The target was the Hpt domain-containing protein from Flavobacteriia.

Target sequence: MSDNIPQEKLYDLQIIHQMCRGNHDQVEKMVAVFIIEVSKTIGDIESALSEKDFSRIKNLAHKVKPTLNYFGTVSLEKEVIEVESLLSKDFNINELQSKIATISDISKKVVDQLKSHFNL

Starting minibinder sequence: MPELLSDEELEALDEVMDRFAELMDRFDEDELDAVFDELRELIDAAPEEKREEYVAMMMYRVLASPFRNPDVQARANERLQDMAEEYREERRRR

A model of the two together, with the target as the first chain:
């Protein structure tokens, strides 16, 4: 039942690697922090959704955006930007719920790929 | 995934980050120096095995900050990388 099609890489550490001056140990420490912090932020977004705290969702999405760019998590970043945009106007709650489920799914895949790559 | 820093340690970094936030609209080299002096005092008081984790968490928080002045962000990162190298060298000498 295993898929033999290679999974598309959902992150790009080129910027982080340059910022860490090519030091692999420092890149790994930054990735470990990212895994913890992005997972916490997405969990907080899910909790805010269950509480219908839409302004908190918008604030969390806005806050996490720069780090998604630096870690090259383009697909996740795109979905977060779309949630921000949706919350800036009259939005459909089912559409918001669907977008947040997509964010959760992509973030888990990003975290799994990073953990696998760095053996974390 | 083990937690890198405790809630108390994260709160101490939040105070330093609040000082960085005050630099968002105006860059001041002397204020940046003062913030980094405070950061060095905080980290130097921590257990030696946590010092590099403090720096990594601070690096992440600088990236996560909605800075309006990218020069402040770049200068902060340069100094944090220097600190990381210093602590790495200290660890290797032990």
């Amino acid at each position: 039942m295993s898929d033999n099609i290679p999974q598309e890489k959902l992150y790009d550490l080129q910027i982080i690697h340059q910022m860490c001056r090519g030091n692999h140990d420092q890149v790994e420490k930054m990735v470990a922090v990212f895994i913890i912090e992005v997972s916490k932020t997405i969990g907080d977004i899910e909790s805010a959704l269950s509480e219908k705290d839409f302004s908190r969702i918008k604030n969390l999405a806005h806050k996490v955006k720069p780090t998604l760019n630096y870690f090259g998590t383009v697909s996740l970043e795109k979905e977060v930007i779309e949630v921000e945009s949706l919350l800036s106007k009259d939005f459909n709650i089912n559409e918001l719920q669907s977008k947040i489920a997509t964010i959760s799914d992509i973030s888990k895949k990003v975290v799994d790929q990073l953990k696998s790559h760095f053996n974390l | 995934m083990p937690e890198l820093l405790s809630d108390e340690e994260l709160e101490a970094l939040d105070e330093v980050m609040d000082r960085f936030a005050e630099l968002m609209d105006r860059f001041d080299e002397d204020e940046l120096d003062a913030v980094f002096d405070e950061l060095r005092e905080l980290i130097d008081a921590a257990p030696e095995e946590k010092r590099e984790e403090y720096v990594a968490m601070m690096m992440y928080r600088v990236l996560a900050s909605p800075f309006r002045n990218p020069d402040v962000q770049a200068r902060a990162n340069e100094r944090l990388q220097d600190m990381a190298e210093e602590y790495r060298e200290e660890r290797r000498r032990r």

All structures and effects on binding described here were computational predictions rather than measurements.

## Candidate 1: L63I

Introduced into the starting design, L63I produced a predicted gain in binding. On the binder's third helix, leucine and isoleucine both rested against target M19 and Y70. Since the partners were unchanged, the contacts did not explain the gain, although the β-branched isoleucine may have fitted this hydrophobic patch more closely. The candidate became the running best.

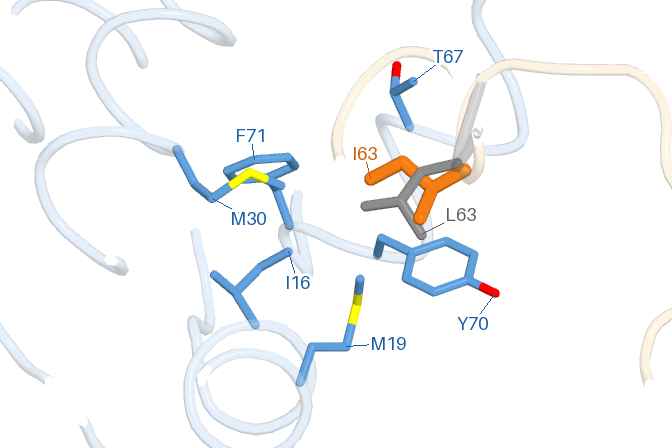
L63I near target M19 and Y70, with the old side chain in gray, the new one in orange and target residues in blue. The close-ups each come from a single predicted structure, whose polar contacts are dashed; the text follows the consensus of the predictions, so the two can differ.

## Candidate 2: A56V, Q81D and R88S

Predicted binding after A56V, Q81D and R88S moved sharply downward from the running best. Binder A56 had touched target K29, while on helix 4, Q81 had lain against target M19, C20 and R21 and hydrogen-bonded to the M19 backbone. Binder R88 had contacted target N23 and hydrogen-bonded to Q26. The variant could not be placed reliably and was discarded. Aspartate and serine may have been too short to reach these partners, but no mutation was tested alone.

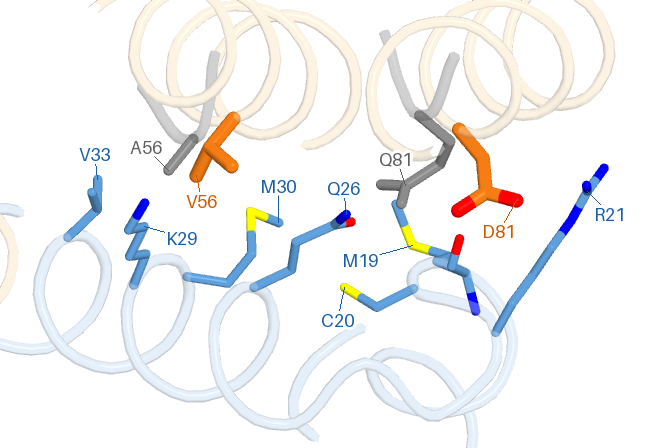
Q81D and A56V, with target M19, C20, R21 and K29.

## Candidate 3: E53Q, F67M and Q81Y

In the E53Q, F67M and Q81Y variant, the binder's modelled hold on the target was far weaker. The mutations removed the charge that paired binder E53 with target K29, the loop aromatic that touched target Y70, and the amide that bonded to the backbone of target M19. Any of these losses could have mattered, but no dependable complex emerged to distinguish them. None was retained.

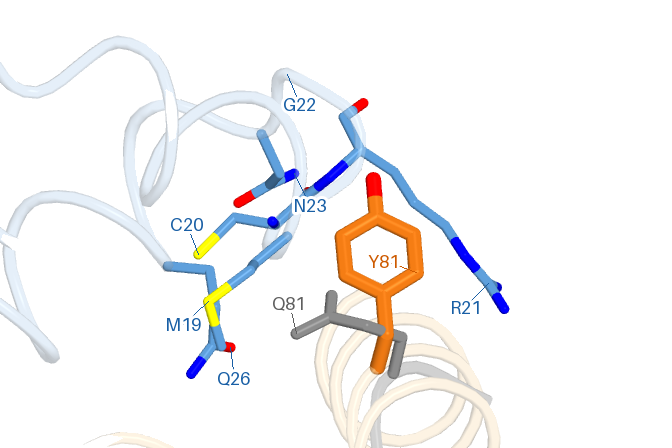
Q81Y superimposed on the earlier design's pose, near target M19, C20 and R21.

## Candidate 4: E3I

Introduced into the running best, E3I produced no net change in computed binding. Neither side chain made a persistent target contact from this position in the binder's N-terminal loop. Neighbouring P2 gained a contact with target A32, to no evident benefit, and the running best stood.

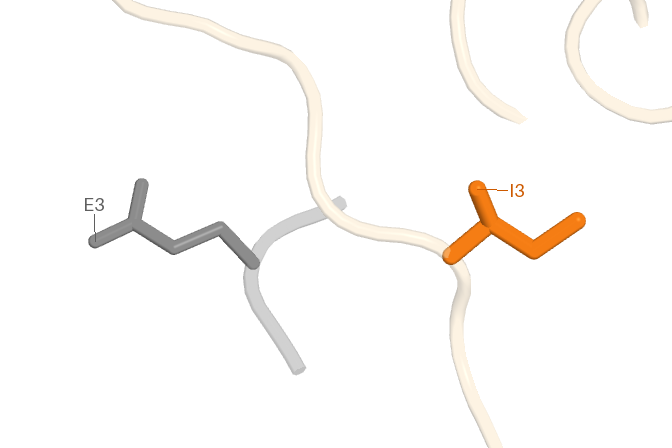
E3I, with the old binder overlaid on the new pose and no target residue near enough to draw.

## Candidate 5: M57R

Per the model, binding after M57R moved neither up nor down. On helix 3, arginine preserved the methionine's contact with target V33 and added a salt bridge to target E37. The cost of desolvating the charges and ordering a flexible side chain may have offset the attraction. The mutation was not kept.

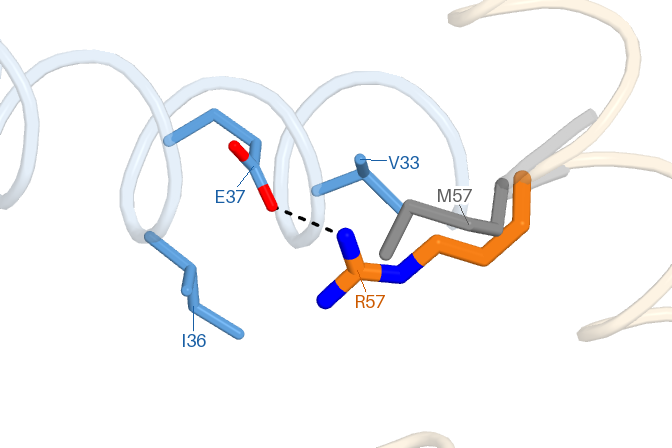
M57R beside target V33, I36 and E37.

## Candidate 6: M1V, M57Y and E78D

In the M1V, M57Y and E78D variant, the predicted hold on the target was stronger. Binder M1 had only grazed target I35 and K115, whereas V1 settled against target I36. Y57 maintained the contact with target V33. On helix 4, D78 kept the backbone hydrogen bond to target R21 and added a salt bridge with it.

Elsewhere, binder M59 gained contact with target M19, while binder Q81 lost its bond to that residue's backbone. Both the added packing and the charge pair plausibly helped, though their contributions could not be separated. All three mutations were carried forward.

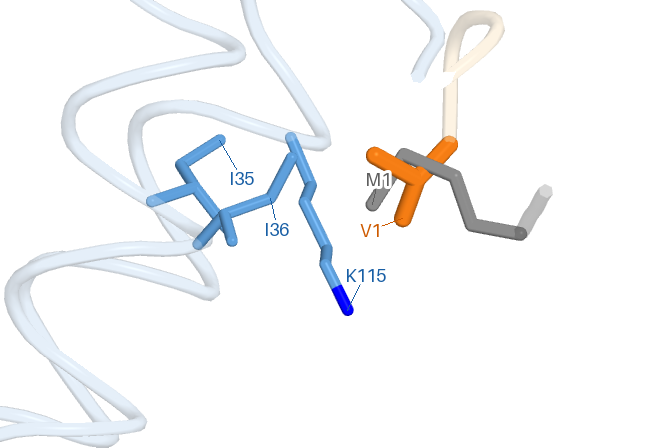
M1V beside target I35, I36 and K115.

## Candidate 7: A84Y

Introduced into the running best, A84Y produced a predicted loss in binding. The helix 4 alanine had scarcely reached target Q26, whereas tyrosine contacted Q26 and K29 and hydrogen-bonded to the latter. Binder Q81 and R88 also gained hydrogen bonds. However, binder V1 left target I36, and binder N77 lost both its packing and its backbone bond with target M19. The bulky ring may have displaced better contacts than it created, and it was rejected.

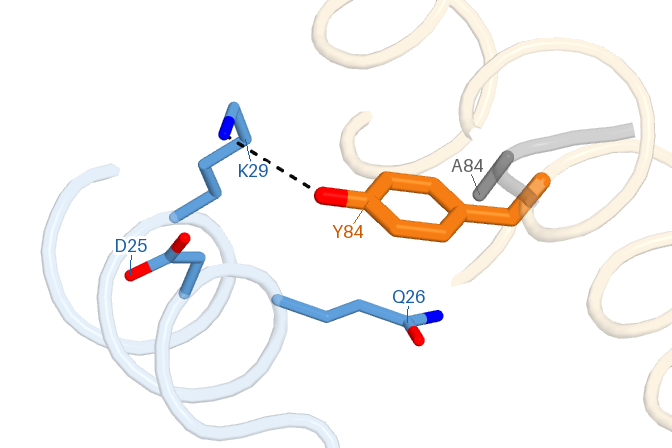
A84Y beside target D25, Q26 and K29.

## Candidate 8: M59T

Computed binding after M59T stayed level with the running best. From helix 3, methionine had spanned target M19, Q26 and M30, while threonine reached only M30. Among other shifts, binder R91 gained a salt bridge with target D25 and binder E85 lost one with target R21. Threonine's methyl group may have preserved enough nonpolar contact, but methionine was retained.

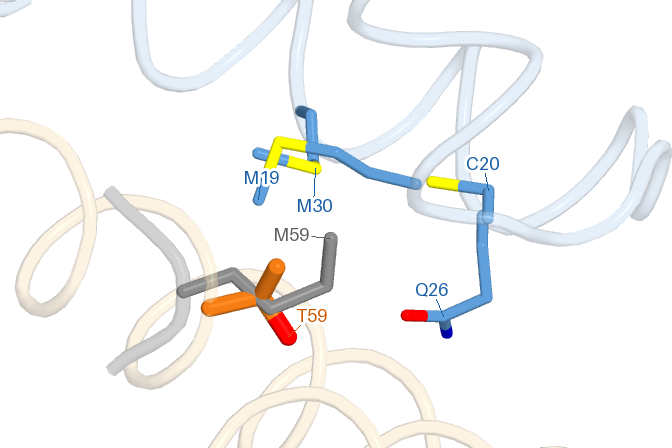
M59T among target M19, C20, Q26 and M30.

## Candidate 9: I63N, R68Q and A84I

In the I63N, R68Q and A84I variant, the expected hold on the target was much weaker. Binder I63 had nestled among target M19, T67, Y70 and F71, loop residue R68 had hydrogen-bonded to target Y70, and A84 had brushed target Q26. The variant had no credible bound arrangement and was dropped. A polar amide in the hydrophobic patch was a plausible cause, although the other mutations could have contributed.

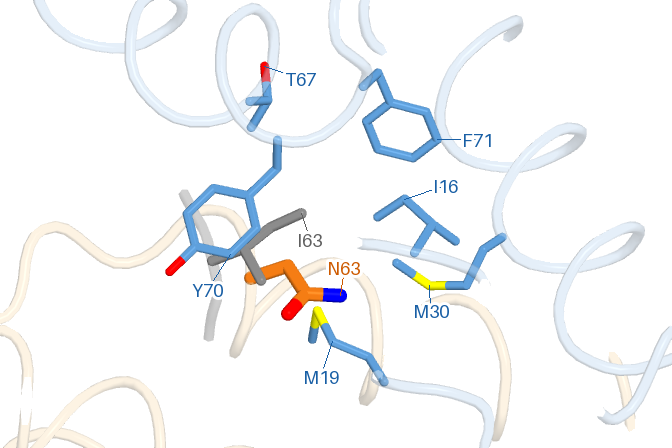
I63N superimposed on the earlier design's pose, near target M19, T67, Y70 and F71.

## Candidate 10: E3I

Introduced into the current running best, E3I produced a predicted gain in binding. Position 3 again had no lasting target contact, but binder P2 gained contacts with target E28 and K29 as binder V1 left target I36. The effect therefore seemed indirect, perhaps a repositioning of the loop. Since E3I had been neutral earlier, its benefit may have depended on the mutations of candidate 6. It was carried forward.

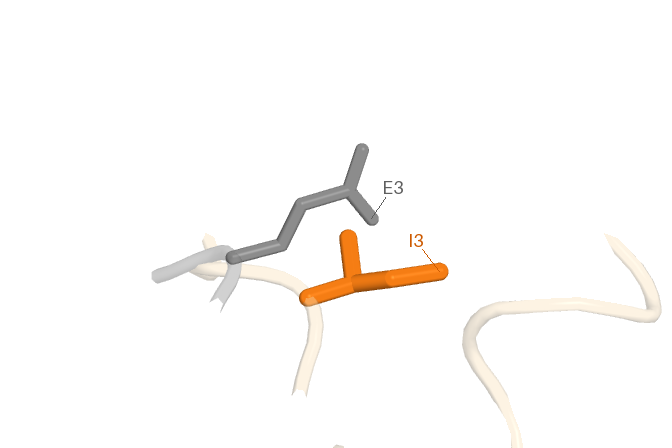
E3I, with no target residue close enough to be shown.

## Candidate 11: I63M

Per the model, binding after I63M moved downward. Methionine kept the isoleucine's contacts with target M19, Y70 and F71 and extended to I16 and M30. Binder E53 gained a salt bridge with target K29, but binder E52 lost its backbone hydrogen bond to target Q26, and binder A56 parted from target M30. The longer side chain may have shifted helix 3 unfavourably, and isoleucine stayed.

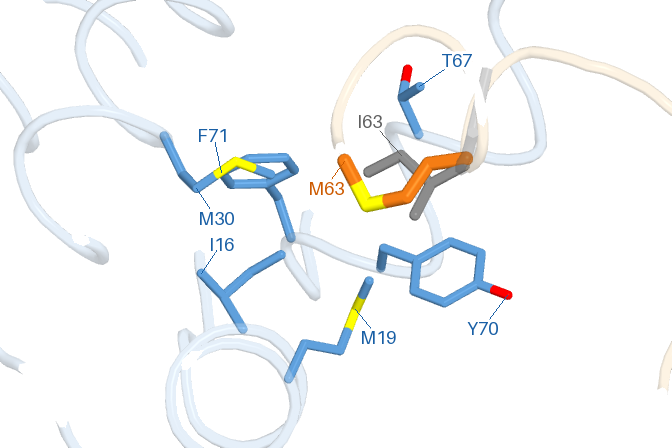
I63M among target I16, M19, M30, Y70 and F71.

## Candidate 12: E53D, A64D and D82E

In the E53D, A64D and D82E variant, the modelled hold was weaker. Binder position 53 exchanged packing against target K29 for a salt bridge, and position 64, previously in marginal contact, hydrogen-bonded to target T67. E82, however, lost the salt bridge that D82 had made with target R21, and binder E52 and A56 also lost contacts. These losses apparently outweighed the new interactions, and the set was not adopted.

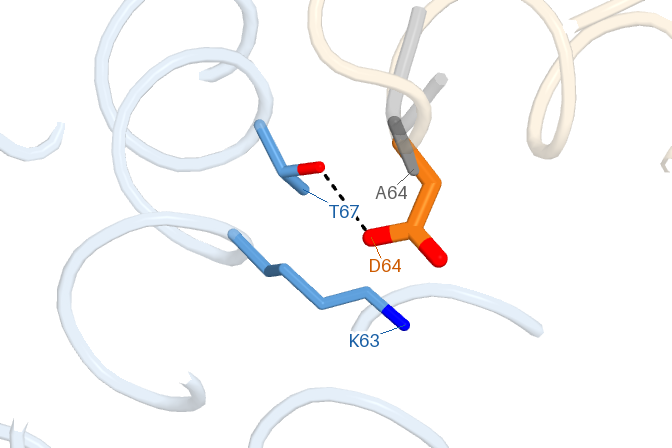
A64D beside target K63 and T67.

## Candidate 13: E53M, M59I and D82Q

Introduced together, E53M, M59I and D82Q produced a large predicted loss in binding. They removed the binder's acidic groups facing target K29 and R21 and reshaped the side chain lying against target M19 and M30. Poorer charge complementarity may have contributed, but without a trustworthy complex the cause remained unresolved. The running best was unchanged.

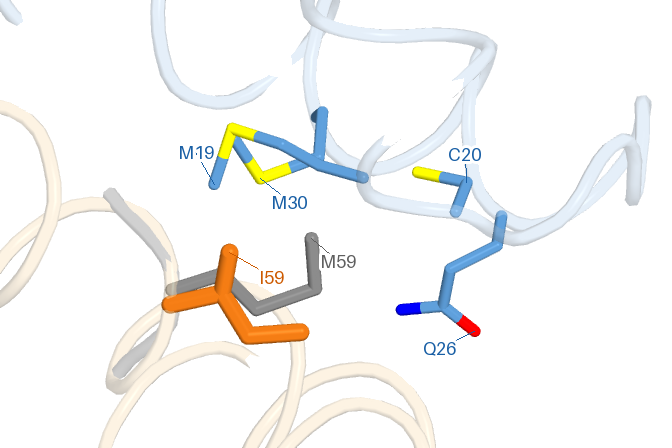
M59I superimposed on the earlier design's pose, near target M19 and M30.

## Candidate 14: M59D

Predicted binding after M59D fell steeply. Methionine had lain against target M19 and M30, whereas the aspartate variant could not be positioned with confidence and was discarded. Because the short threonine had been tolerated, lost length was a less likely explanation than the cost of burying a charge against two methionines.

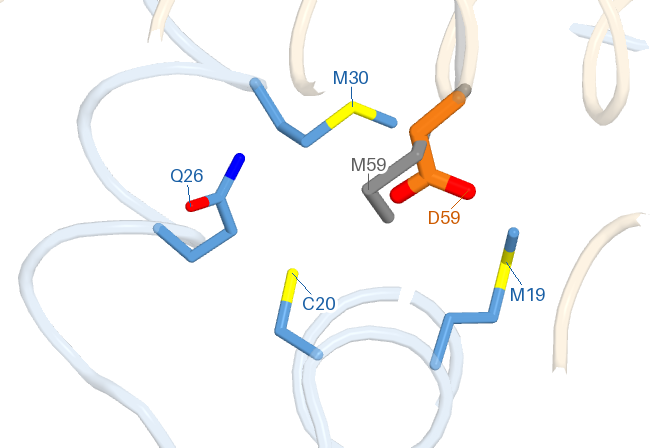
M59D superimposed on the earlier design's pose, near target M19, C20, Q26 and M30.

## Candidate 15: M59N

In the M59N variant, the computed hold on the target was weaker. Like threonine, asparagine touched only target M30, and contacts made by binder P2 and A56 were also lost. An uncharged amide presumably suited this nonpolar site better than a carboxylate did, but lacked the hydrophobic surface offered by methionine or by threonine's methyl group. M59 remained.

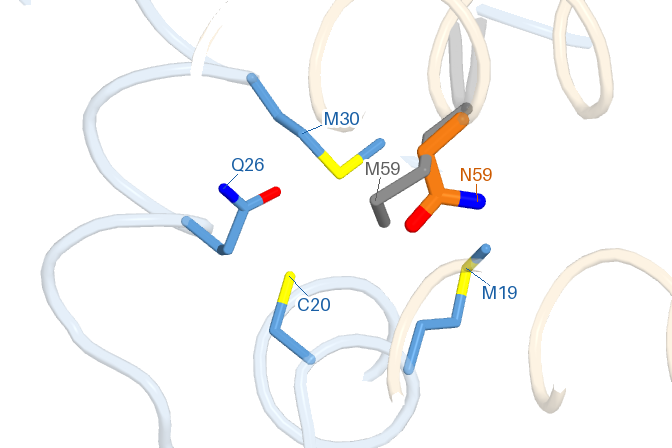
M59N among target M19, C20, Q26 and M30.

## Candidate 16: Y60L, I63V and A64K

Introduced into the running best, Y60L, I63V and A64K produced a predicted loss in binding. On helix 3, Y60 had covered target V33, F34, E37, T67 and F71, of which leucine retained V33 and E37. Binder V63 also fell short of target F71, while K64 formed a salt bridge with target E37. The charge pair probably could not compensate for the reduced packing against the target's aromatic residues, although the mutations were not isolated. The candidate was rejected.

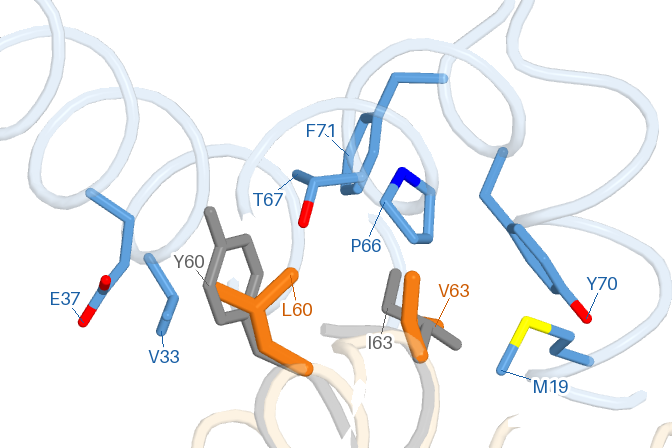
Y60L and I63V, with target M19, V33, E37, Y70 and F71.

## Candidate 17: L4I, E52L and V55I

Modelled binding after L4I, E52L and V55I moved neither up nor down. Binder positions 4 and 55 had little or no target contact in either form. L52 reproduced the glutamate's backbone hydrogen bond to target Q26 and its packing against target K29, suggesting that neither required a charge. The mutations were not carried forward.

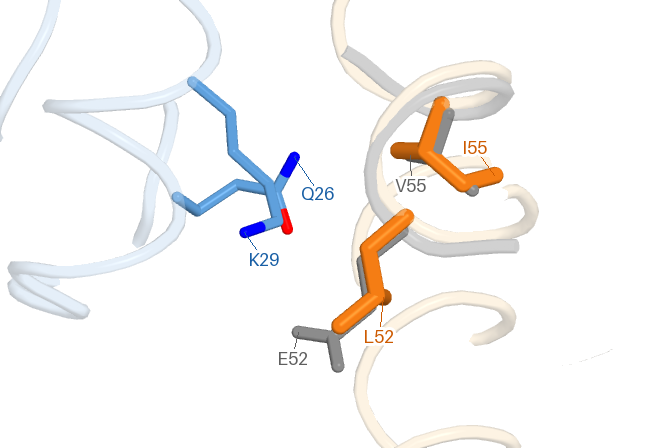
E52L and V55I beside target Q26 and K29.

## Requirements of the interface

The best design overall was candidate 10, which carried M1V, E3I, M57Y, L63I and E78D. It was predicted to bind far better than the starting design, with a confidently modelled interface.

Final sequence: VPILLSDEELEALDEVMDRFAELMDRFDEDELDAVFDELRELIDAAPEEKREEYVAYMMYRVIASPFRNPDVQARANDRLQDMAEEYREERRRR

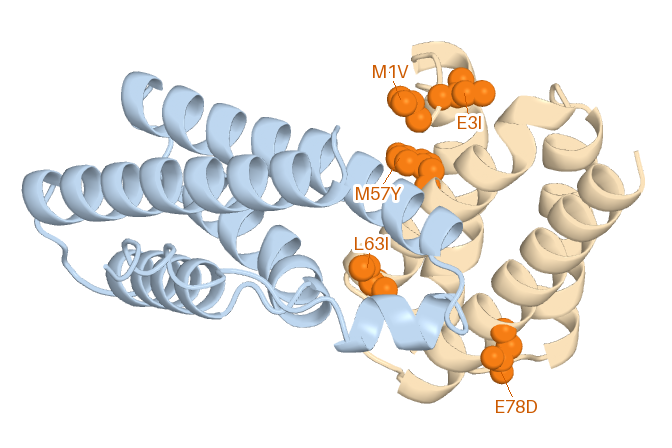
The final complex, with the target in pale blue, the binder in pale orange and side chains that differ from the start as orange spheres.

The predictions favoured a hydrophobic face on binder helix 3, set against target M19, M30, V33, F34, Y70 and F71. It comprised alanine at 56, methionine at 59 (with threonine tolerated), a broad aromatic tyrosine at 60, and isoleucine in preference to leucine or methionine at 63.

On helix 4, the favoured design surrounded target R21 with acidic D78, D82 and E85. Binder Q73, N77 and R88 supplied hydrogen bonds to target Y70, the M19 backbone and Q26, respectively, and binder Q81 lay across target M19 to R21. Support for these side chains came from modelled contacts and combined mutations, so their individual importance was less certain. At the periphery, the preferred loop placed binder P2 against target E28, K29, A32 and L120.

The predictions disfavoured aspartate or asparagine at binder position 59, tyrosine at 84, and combinations that shrank positions 60 and 63 or replaced Q81 or D82. Extra salt bridges and hydrogen bonds did not reliably improve predicted binding, particularly when existing hydrophobic contacts were lost in exchange.